# FlgN: the helical face covered by a nanobody

The surface covered here is a stretch of helices on FlgN, a bacterial flagellar protein known as a chaperone for hook-associated proteins. It mixes two characters. A greasy strip of leucine, isoleucine and methionine runs through the middle, and charged side chains, mostly lysine and arginine with an occasional acid, stand around it. The binder is a nanobody, which meets this surface mainly through its three loops, CDR1, CDR2 and CDR3.

Structures and outcomes alike are computed, not measured: each effect on binding is a judgement drawn from how a structure prediction model rated the modelled interface. Whether any of these proteins binds in reality is unknown.

Target sequence, FlgN: MSDALVDKLLESFDELDRCIAVTKEVLGNKKGVPEDVVSRVNQYSDIVSKQRSLAEELRSHITGQNWSEVARHVKLINGLSTMIRDDAQAILSGAYNTVSSEKAEELLS

Starting nanobody: QVQLQESGGGLVQPGGSLRLSCAASGTTFELLLMGWYRQAPGKERELVASINPFGRTKYAESVEGRFTISRDNVKNTLYLQMNSLKPEDTAMYYCRDNLEDSWGQGTQVTVSS

Folding the sequences together gives this model.
């Protein structure tokens, strides 16, 4: 349960890093990529780094029997992985979502 | 675990604007999928807008082009900029962390001439 869960999560981060690397390489070979797409992809590695930190915290929460925090961390980690994979897949298939970024900047100013 | 507090609601005329804020505490805010929901009297709570950790947004069709969700990860604050307000936007607006059963207390927005 404890170390097996963390090990499985850490393995999934290695796969996610490979997915990110492929996405970055594909975007680097394209022209006219929207800036918000580039910005999102550049954030993937930072998010995975934070996922690794959350996974390392799980060891302490499991030892301390903080099961609500364990569940919270696992949900967050898996949710982030799903979001990255879904976004990367959409980007690689050309389905960009650029409308909200321009409007958000205009309205926040 | 996460504590959410909305503010910025009020009474406004049709065509007006409001900016809602949601202060978050006790969490790693930057990693959360956050959302604004609203509930009009006699209706079910509905999603208005959501924003994921890397800034990808979704909007209800009824508010697209008029509302903008954003987040400030330094201030741990979620925003909803509401422009071109209509009477049908009248509702209690709630901030939500989508991964936990955490809701704010709500802030009332009333659009009336």
């Amino acid at each position: 349960m404890s170390d097996a869960l963390v090990d499985k999560l850490l393995e999934s981060f290695d796969e996610l890093d490979r997915c990110i690397a492929v996405t970055k390489e594909v975007l680097g070979n394209k022209k006219g990529v929207p800036e918000d797409v580039v910005s999102r992809v550049n954030q993937y590695s930072d998010i995975v780094s934070k996922q690794r930190s959350l996974a390392e915290e799980l060891r302490s929460h499991i030892t301390g029997q903080n099961w609500s925090e364990v569940a919270r961390h696992v949900k967050l980690i898996n949710g982030l992985s799903t979001m990255i994979r879904d976004d990367a897949q959409a980007i690689l298939s050309g389905a960009y979502n650029t409308v909200s970024s321009e409007k958000a900047e205009e309205l926040l100013s | 675990q996460v504590q959410l507090q909305e503010s910025g609601g009020g009474l406004v005329q049709p065509g007006g604007s409001l900016r809602l804020s949601c202060a978050a505490s006790g969490t790693t805010f930057e990693l959360l999928l956050m959302g604004w929901y609203r509930q009009a009297p006699g209706k079910e709570r509905e999603l208005v807008a959501s924003i994921n950790p890397f800034g990808r947004t979704k909007y209800a069709e009824s508010v697209e082009g008029r509302f903008t969700i954003s987040r400030d990860n330094v201030k741990n604050t979620l925003y909803l900029q509401m422009n071109s307000l209509k009477p049908e936007d009248t509702a209690m607006y709630y901030c939500r962390d989508n991964l936990e059963d955490s809701w704010g207390q709500g802030t009332q927005v009333t659009v009336s001439s």

Residues are numbered sequentially along each chain, so nanobody numbers may differ from standard antibody schemes.

In the starting model, the binder's CDR1 places Leu31 against the target's Lys50, Leu54, Leu76 and Leu80, while Glu30 forms a salt bridge with Lys50. In CDR2, Phe54 covers Arg40, Gln43, Tyr44, Ile47, Met83 and Ile84; Asn52 and Pro53 rest on Met83, Pro53 also reaching Leu80; and Arg56 contacts Arg40 and pairs with Asp87. In CDR3, Leu99 sits on Lys75 and Leu76, and Glu100 pairs with Arg72. This is the first baseline. Each design below changes the current baseline, which is replaced only when a design is predicted to bind better.

## The CDR1 leucines and the CDR2 arm

Leu31→Gly/Leu33→Gly/Asn52→Leu alters two CDR1 positions and one in CDR2. The design is predicted to weaken binding, and the baseline stays. Leu31 had been covering Lys50, Leu54, Leu76 and Leu80 on the target, and Asn52 had been touching Met83; Leu33 had no lasting contact. The model finds no reliable placement for the new side chains. Glycine has no side chain with which to cover a greasy surface, which probably hurts at 31, though the three changes cannot be separated.

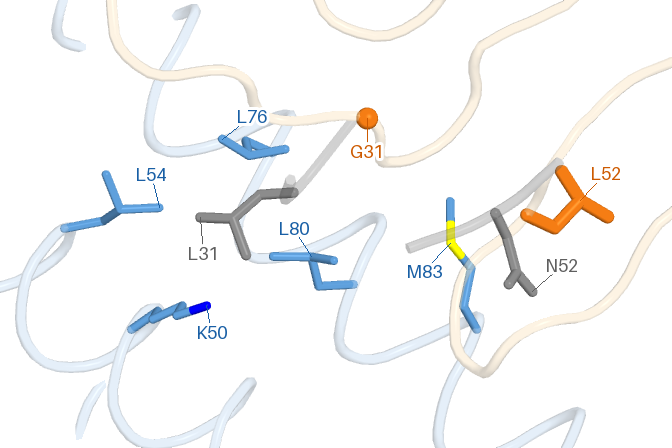
Leu31→Gly and Asn52→Leu, with the old side chains in gray, the new ones in orange and the target's Lys50, Leu54, Leu76, Leu80 and Met83 in blue; the variant is laid onto the earlier design's pose. Throughout, dashed lines are the polar contacts of just the one model drawn; the text counts only contacts that most of the models share.

Arg56→Asn/Thr57→Ile changes two neighbours in CDR2. Predicted binding is essentially unchanged, so the baseline is kept. Arg56 had rested on the target's Arg40 and paired with Asp87; Asn56 only grazes Arg40. Residue 57 has no lasting contact in either form. The binder also shifts, and Asn52 lets go of Met83. Asparagine carries no charge to pair with Asp87, so the salt bridge may contribute little in this pose.

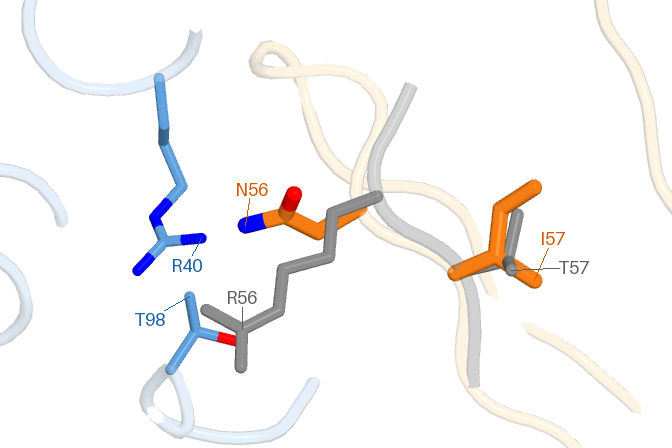
Arg56→Asn and Thr57→Ile near the target's Arg40 and Thr98, with the old binder laid onto the new pose.

Leu32→Ser/Leu33→Trp/Glu100→Tyr combines two CDR1 changes with one in CDR3. It is predicted to weaken binding by a large margin, and the baseline remains. Leu32 had only brushed the target's Leu76 and Leu33 had no steady partner, but Glu100 had both contact and a salt bridge with Arg72. No dependable pose emerges for the trio. Tyrosine lacks the negative charge that answers Arg72, a likely part of the loss, although the CDR1 changes may matter as much.

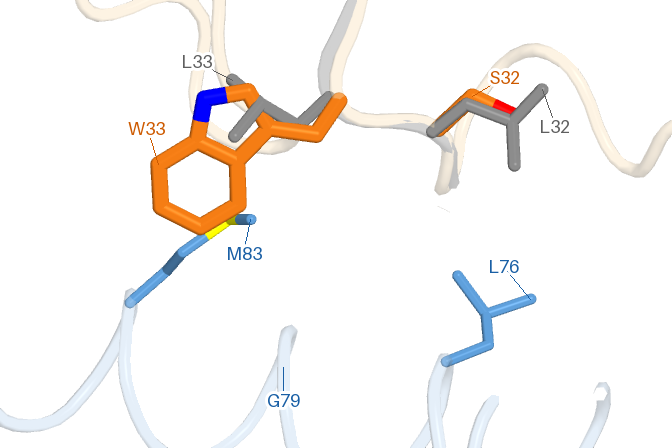
Leu33→Trp and Leu32→Ser beside the target's Leu76, Gly79 and Met83, with the variant laid onto the earlier design's pose.

Pro53→Tyr/Tyr59→Trp alters two CDR2 positions. The prediction is no real change in binding, and the baseline carries on. Pro53 had covered the target's Leu80 and Met83; Tyr53 keeps Met83 and exchanges Leu80 for Ile47 and Lys50. Residue 59 makes no steady contact before or after. As the pose moves, Leu31 loses its hold on Leu76. The aromatic ring's new contacts may simply offset what is lost.

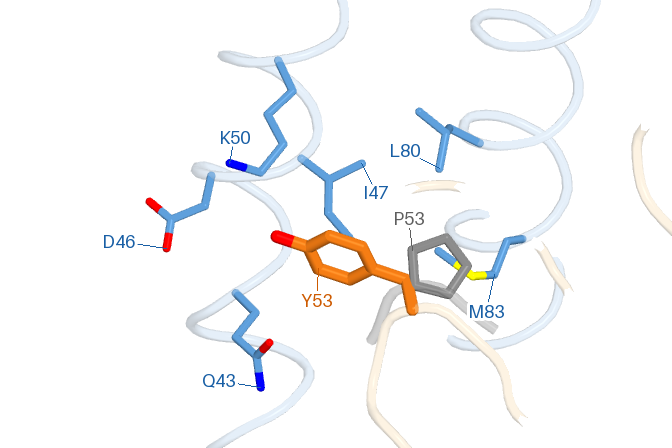
Pro53→Tyr among the target's Gln43, Asp46, Ile47, Lys50, Leu80 and Met83.

## The lysine side, the CDR2 tip and the CDR3 acid

Glu30→Ser/Leu33→Ala changes two CDR1 residues. This design is predicted to weaken binding and is not carried forward. Glu30 had lain against the target's Lys50 and formed a salt bridge with it, whereas Leu33 had no steady contact. The model gives no trustworthy position for either replacement. Serine is uncharged and cannot restore the salt bridge, which may explain some of the loss; how much comes from Ala33 is unknown.

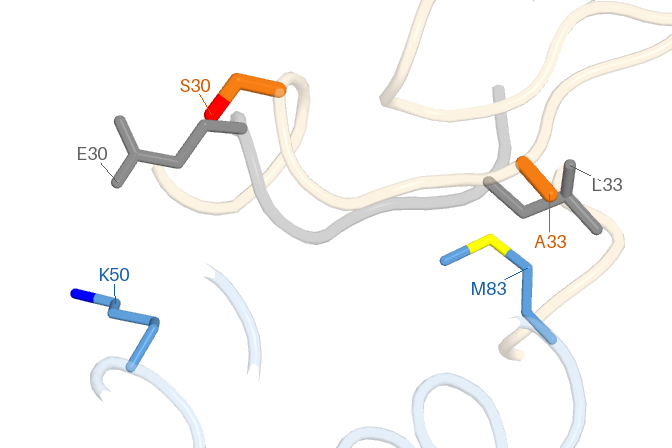
Glu30→Ser and Leu33→Ala near the target's Lys50 and Met83.

Gly26→Lys/Phe54→Trp pairs a change at the edge of CDR1 with one at the CDR2 tip. Binding is predicted to stay level, and the baseline is retained. Gly26 had no steady contact, and Lys26 only grazes the target's Arg72. At 54, tryptophan keeps Arg40, Tyr44, Ile47, Met83 and Ile84, drops Gln43 and gains Asp87. The pose shifts and Asn52 leaves Met83. One large aromatic replaces another over much the same patch, which fits the flat result.

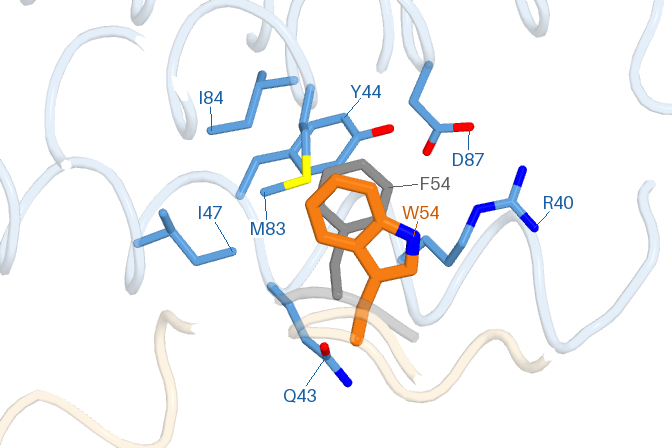
Phe54→Trp over the target's Arg40, Gln43, Tyr44, Ile47, Met83, Ile84 and Asp87.

Pro53→Ala/Glu100→Asp trims one residue in CDR2 and one in CDR3. The design is predicted to strengthen binding and becomes the new baseline. Ala53 still rests on the target's Met83 but gives up Leu80, while Asp100 keeps both the contact and the salt bridge with Arg72. Preserving the negative charge opposite Arg72 is sensible chemistry, but it does not explain a gain. The contacts leave open which change helps.

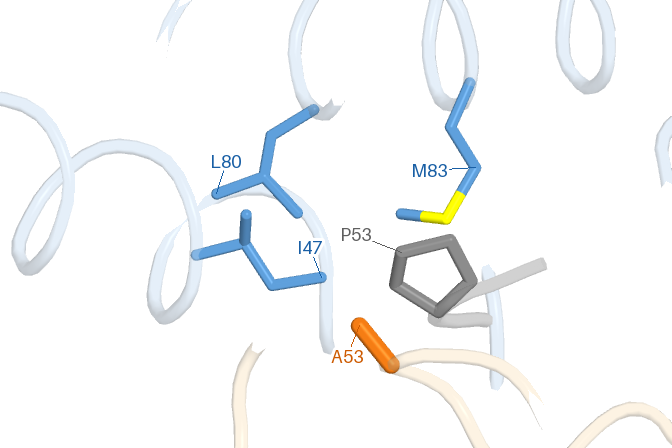
Pro53→Ala beside the target's Ile47, Leu80 and Met83.

Thr27→Glu/Arg56→His modifies CDR1 and CDR2. Predicted binding holds about even, leaving the baseline in place. Residue 27 skims the target's Arg72 in both forms. Arg56 had paired with Asp87 while sitting close to the like-charged Arg40; His56 rests on Arg40 and loses the salt bridge. Asp100 also loses its packing against Arg72. Easing the crowding of two positive charges may offset the lost pairing with Asp87.

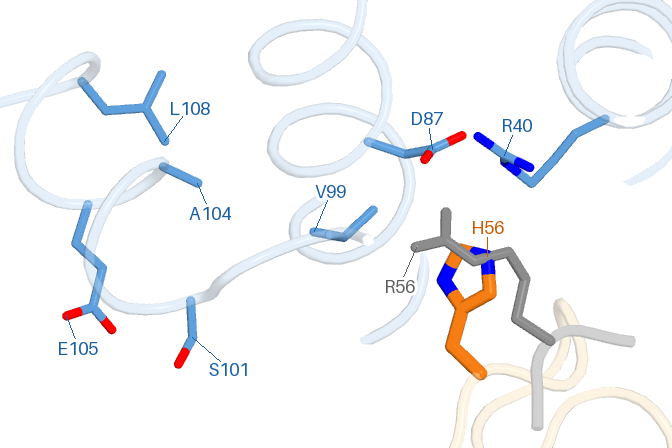
Arg56→His near the target's Arg40, Asp87, Val99, Ser101, Ala104, Glu105 and Leu108.

## The CDR1 ridge and the loop tips

Glu30→Leu/Leu32→Tyr alters two CDR1 positions. It is predicted to weaken binding, so the baseline does not move. Glu30 had paired with the target's Lys50; Leu30 lies on Lys50 and Leu80 without that salt bridge. Leu32 had merely brushed Arg72, while Tyr32 reaches Ile47, Leu80 and Met83. New contacts also appear from Thr28's backbone, which hydrogen-bonds to Arg72, and from Leu99 to Gly79. Against these, Leu31 loses Lys50, Leu76 and Leu80 as the pose shifts. The newcomers probably displace Leu31 rather than add to it.

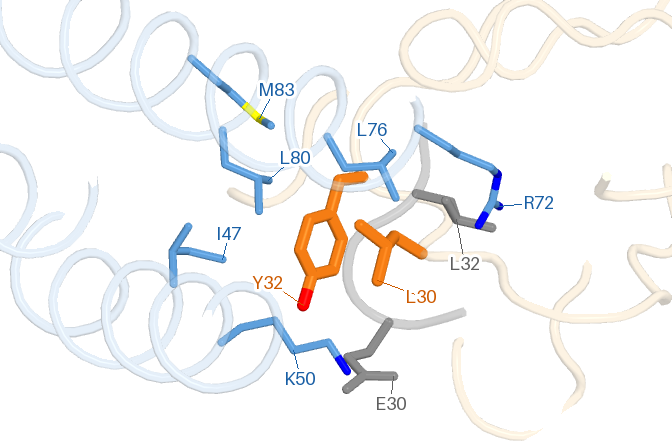
Leu32→Tyr and Glu30→Leu around the target's Ile47, Lys50, Arg72, Leu76, Leu80 and Met83.

Leu31→Tyr/Phe54→Leu/Leu99→Ile changes one residue in each CDR. The prediction is stronger binding, and this design takes over as the baseline. Tyr31 keeps the target's Lys50 and Leu80 but leaves Leu76. Leu54 holds Arg40, Tyr44, Ile47, Met83 and Asp87 and adds Gln43. Ile99 still covers Arg72, Lys75 and Leu76, though its backbone hydrogen bond to Lys75 is gone. Elsewhere, Glu30 loses its salt bridge with Lys50 and Asp100 its packing on Arg72. All three replacements can still cover greasy surface, but the contacts do not show why the set improves.

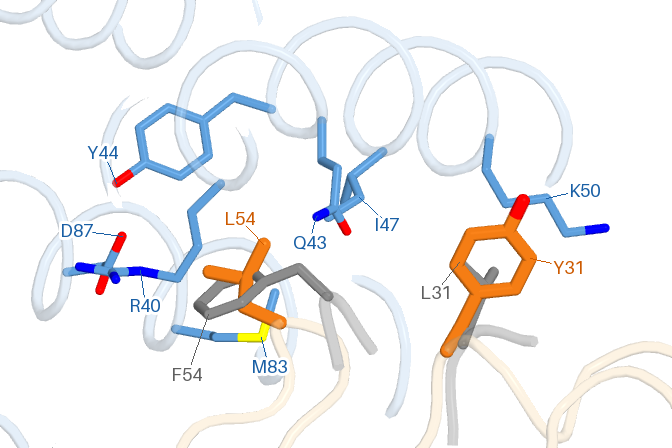
Phe54→Leu and Leu31→Tyr near the target's Arg40, Gln43, Tyr44, Ile47, Lys50, Met83 and Asp87.

Thr28→Ile/Asn52→Lys changes one residue in CDR1 and one in CDR2. It is predicted to weaken binding strongly, and the baseline stands. Thr28 had been touching the target's Leu76 and Asn52 its Met83; neither replacement has a reliable modelled position. A charged lysine is a poor match for Met83, but greasy leucine at 52 also appeared in a weakened design, so polarity alone is not a full account.

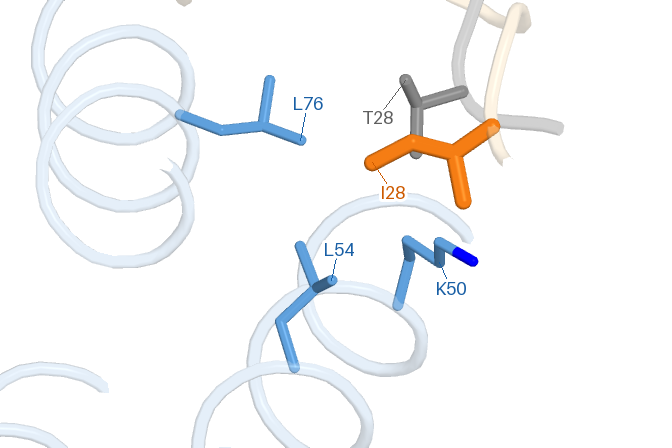
Thr28→Ile by the target's Lys50, Leu54 and Leu76, with the variant laid onto the earlier design's pose.

Tyr31→Phe/Arg56→His joins a CDR1 change to a CDR2 change. The design is predicted to weaken binding and is set aside. Phe31 keeps the target's Lys50 and Leu80 and even gains Ile47. Arg56 had paired with Asp87 and hydrogen-bonded to Asn97; His56 loses both, keeping Arg40 and hydrogen-bonding to it. Leu54 slips off Arg40. Losing the charge pair with Asp87 may matter more in this pose, but histidine at 56 was neutral earlier, so the cause stays open.

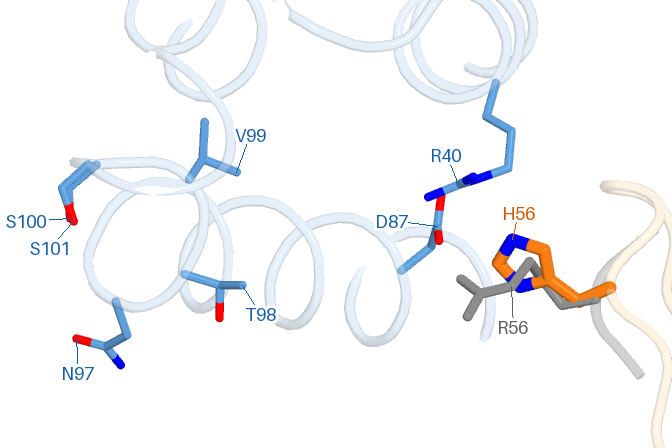
Arg56→His near the target's Arg40, Asp87, Asn97, Thr98, Val99, Ser100 and Ser101.

## The outer CDR1 edge and the far side of CDR2

Thr28→Phe/Lys58→Tyr again touches CDR1 and CDR2. It is predicted to strengthen binding and becomes the baseline. Thr28 had met only the target's Leu76, whereas Phe28 covers Leu54, His73 and Leu76. Lys58 gives up a salt bridge with Glu105, and Tyr58 rests on Ser101 instead. Arg56 gains Val99, and Arg96 now hydrogen-bonds to the backbone of Leu108 and Ser109. The larger greasy ring at 28 plausibly helps, though the share due to Tyr58 is not isolated.

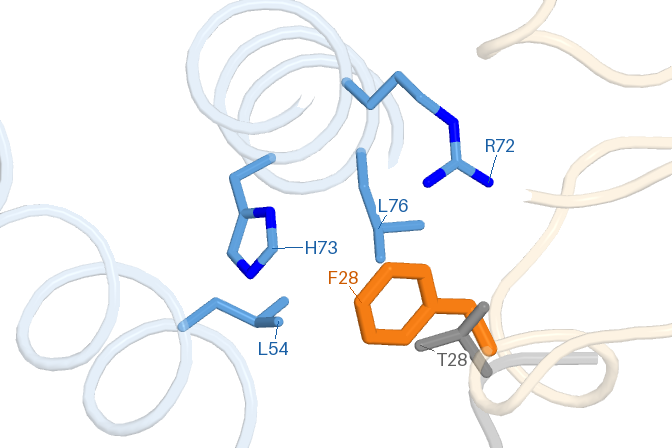
Thr28→Phe beside the target's Leu54, Arg72, His73 and Leu76.

Met34→Trp/Leu54→Trp puts tryptophan into CDR1 and CDR2. Binding is predicted to weaken greatly, and the baseline is unchanged. Met34 had just grazed the target's Leu108; Trp34 has no steady contact. Trp54 keeps most of Leu54's patch, losing Gln43 and gaining Ile84. Yet the pose shifts: Phe28 loses His73, and Leu33 loses Ala104 and Leu107. Ile99's new backbone hydrogen bond to Lys75 does not make up for this. The added bulk probably disturbs the fit, but which tryptophan is responsible is unclear.

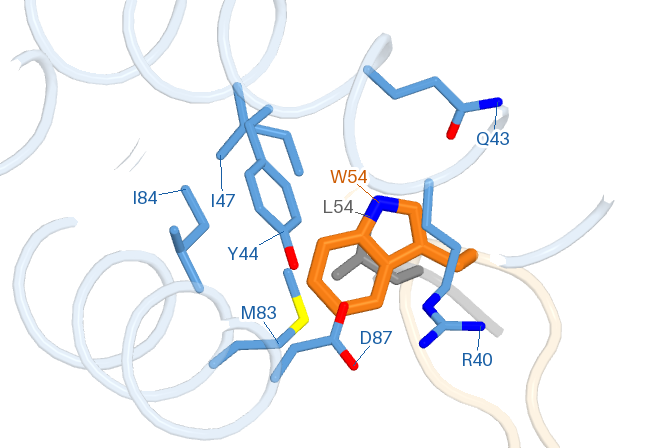
Leu54→Trp over the target's Arg40, Gln43, Tyr44, Ile47, Met83, Ile84 and Asp87.

Tyr31→Phe/Ile99→Tyr alters CDR1 and the CDR3 tip. This is predicted to weaken binding, and the baseline persists. Phe31 again keeps the target's Lys50 and Leu80 and adds Ile47. Tyr99 hydrogen-bonds to Glu69 and His73 and stays on Arg72 and Leu76, but leaves Lys75. Phe28 gains Lys50 and Leu32 gains Leu76, while Arg96 loses its hydrogen bond to Ser109's backbone and Asn98 loses Leu107. Tyrosine's extra polar contacts apparently do not repay the disruption.

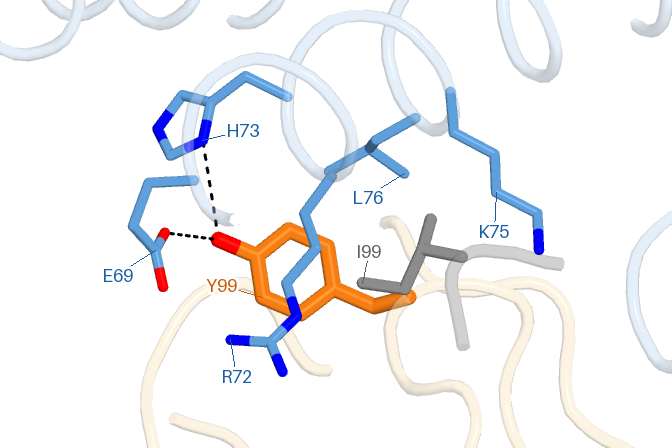
Ile99→Tyr among the target's Glu69, Arg72, His73, Lys75 and Leu76.

Ala53→Asp/Ile99→Asn/Asp101→Glu changes CDR2 once and CDR3 twice. The predicted loss of binding is large, and the baseline stays put. Ala53 had rested on the target's Met83, Ile99 on Arg72, Lys75 and Leu76, and Asp101 had paired with Lys75. None of the replacements settles into a believable pose. Polar asparagine is a weaker partner for Leu76 than isoleucine, a probable contributor among three changes that cannot be told apart.

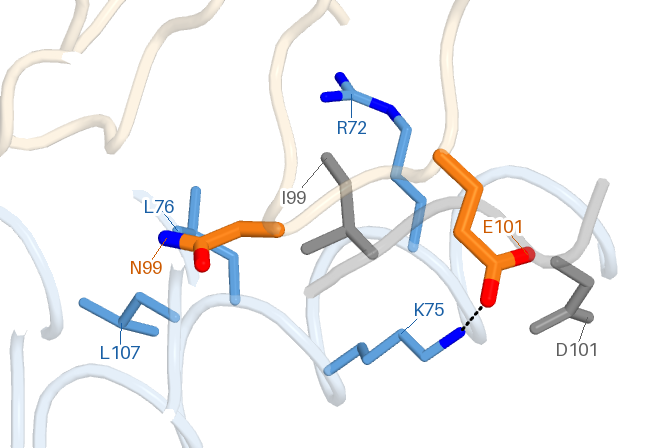
Ile99→Asn and Asp101→Glu by the target's Arg72, Lys75, Leu76 and Leu107.

## The CDR3 tip and the inner seam

Gly35→Asn/Ile99→Phe modifies CDR1 and CDR3. It is predicted to weaken binding, and the baseline is kept. Residue 35 only skims the target's Leu108 in either form. Phe99 holds Lys75 and Leu76 and adds a backbone hydrogen bond to Lys75, but loses Arg72. Thr27 and Phe28 gain contacts with Arg72, while Leu33 leaves Ala104, Tyr37 leaves Leu108 and Leu47 leaves Glu105. The bulkier ring at 99 may tilt the binder away from that far side, though Asn35 could contribute.

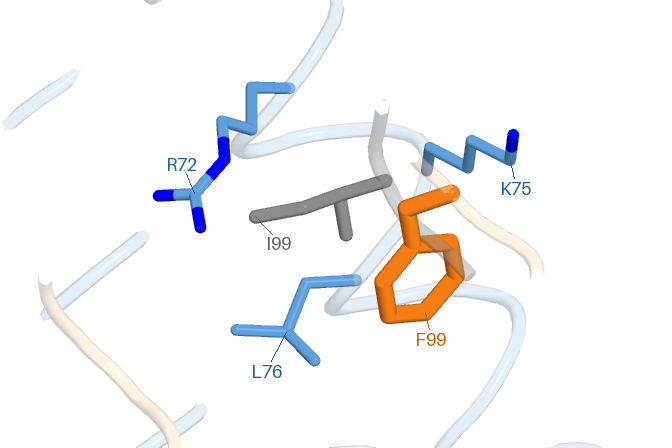
Ile99→Phe beside the target's Arg72, Lys75 and Leu76.

Leu32→Lys/Ala53→Ile changes CDR1 and CDR2. Binding is predicted to be much weaker, and the baseline holds. Leu32 had only brushed the target's Leu76, and Ala53 had rested on Met83. The new side chains have no dependable placement. A charged lysine suits the greasy strip badly, and isoleucine is bulkier than alanine; either could be to blame.

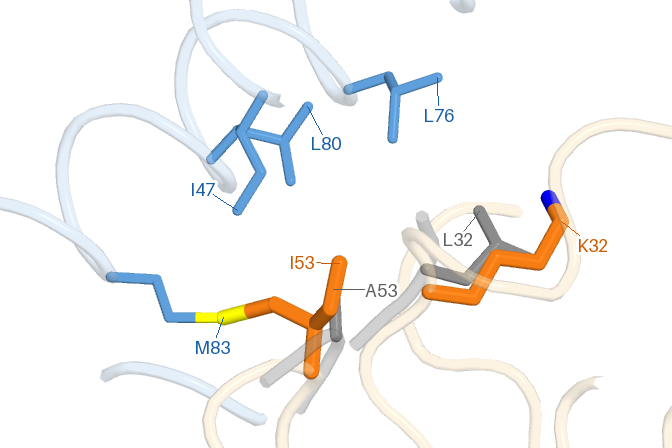
Ala53→Ile and Leu32→Lys near the target's Ile47, Leu76, Leu80 and Met83.

Met34→Leu/Tyr58→Phe/Arg96→Lys makes one conservative change in each CDR. Predicted binding is much the same, so the baseline is not replaced. Leu34 still grazes the target's Leu108, and Phe58 still rests on Ser101. Lys96 loses Arg96's hydrogen bonds to the backbone of Leu108 and Ser109, and only touches Leu108 lightly. Leu33 also leaves Ala104, and Asn98 leaves Leu107. The similar size and character of the replacements probably accounts for the even result.

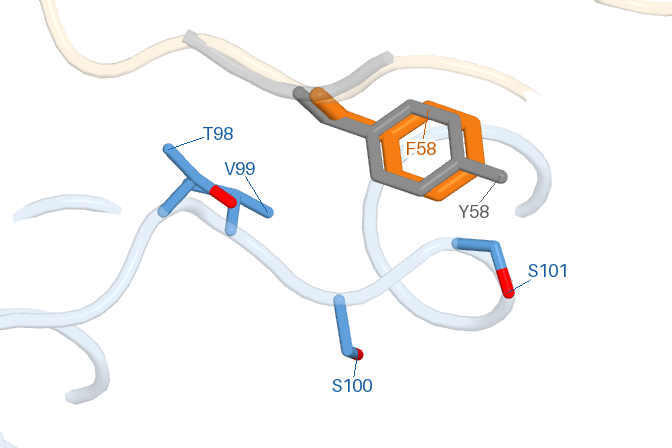
Tyr58→Phe near the target's Thr98, Val99, Ser100 and Ser101.

## The whole interface and what it asks for

The best design overall is the baseline set by Thr28→Phe/Lys58→Tyr, which also carries Leu31→Tyr, Pro53→Ala, Phe54→Leu, Leu99→Ile and Glu100→Asp. It is predicted to bind far better than the starting nanobody, through a confidently modelled interface.

Final nanobody: QVQLQESGGGLVQPGGSLRLSCAASGTFFEYLLMGWYRQAPGKERELVASINALGRTYYAESVEGRFTISRDNVKNTLYLQMNSLKPEDTAMYYCRDNIDDSWGQGTQVTVSS

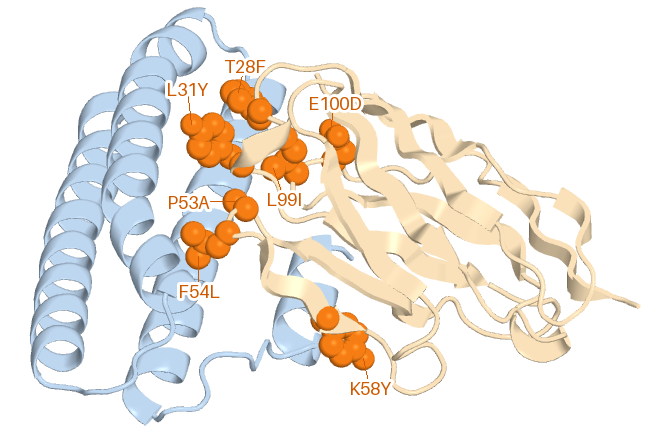
The whole final complex, with the target in pale blue, the binder in pale orange and the side chains that differ from the start shown as orange spheres.

The predictions favor a binder that covers the greasy strip with side chains of fitted size and places charges around its rim. At 28, phenylalanine over the target's Leu54, His73 and Leu76 looks favorable. At 31, tyrosine is the best supported choice: phenylalanine came with losses twice, always alongside another change. At 54, leucine covers the patch from Arg40 to Asp87; tryptophan was neutral in place of phenylalanine but accompanied a large loss in place of leucine. At 99, isoleucine is favored on Arg72, Lys75 and Leu76, since tyrosine, phenylalanine and asparagine all appeared in weaker designs.

Small alanine suits 53, against Met83; aspartate and isoleucine there both came with large losses. Keeping asparagine at 52 and leucine at 32 and 33 is also the safer course, as every replacement tried was part of a weakened design.

For charge, an acid at 100 answers Arg72, and aspartate at 101 answers Lys75. Glutamate at 30 is worth keeping, with less certainty, because its salt bridge with Lys50 vanished in a design that improved. Arginine at 56 can pair with Asp87, but its replacements ranged from neutral to harmful. At 58, an aromatic ring on Ser101 serves with or without its hydroxyl.

What to avoid is extra bulk at 53, glycine at 31, and polar or charged residues facing the leucines. Most of these lessons come from combined changes, so they are leanings rather than rules.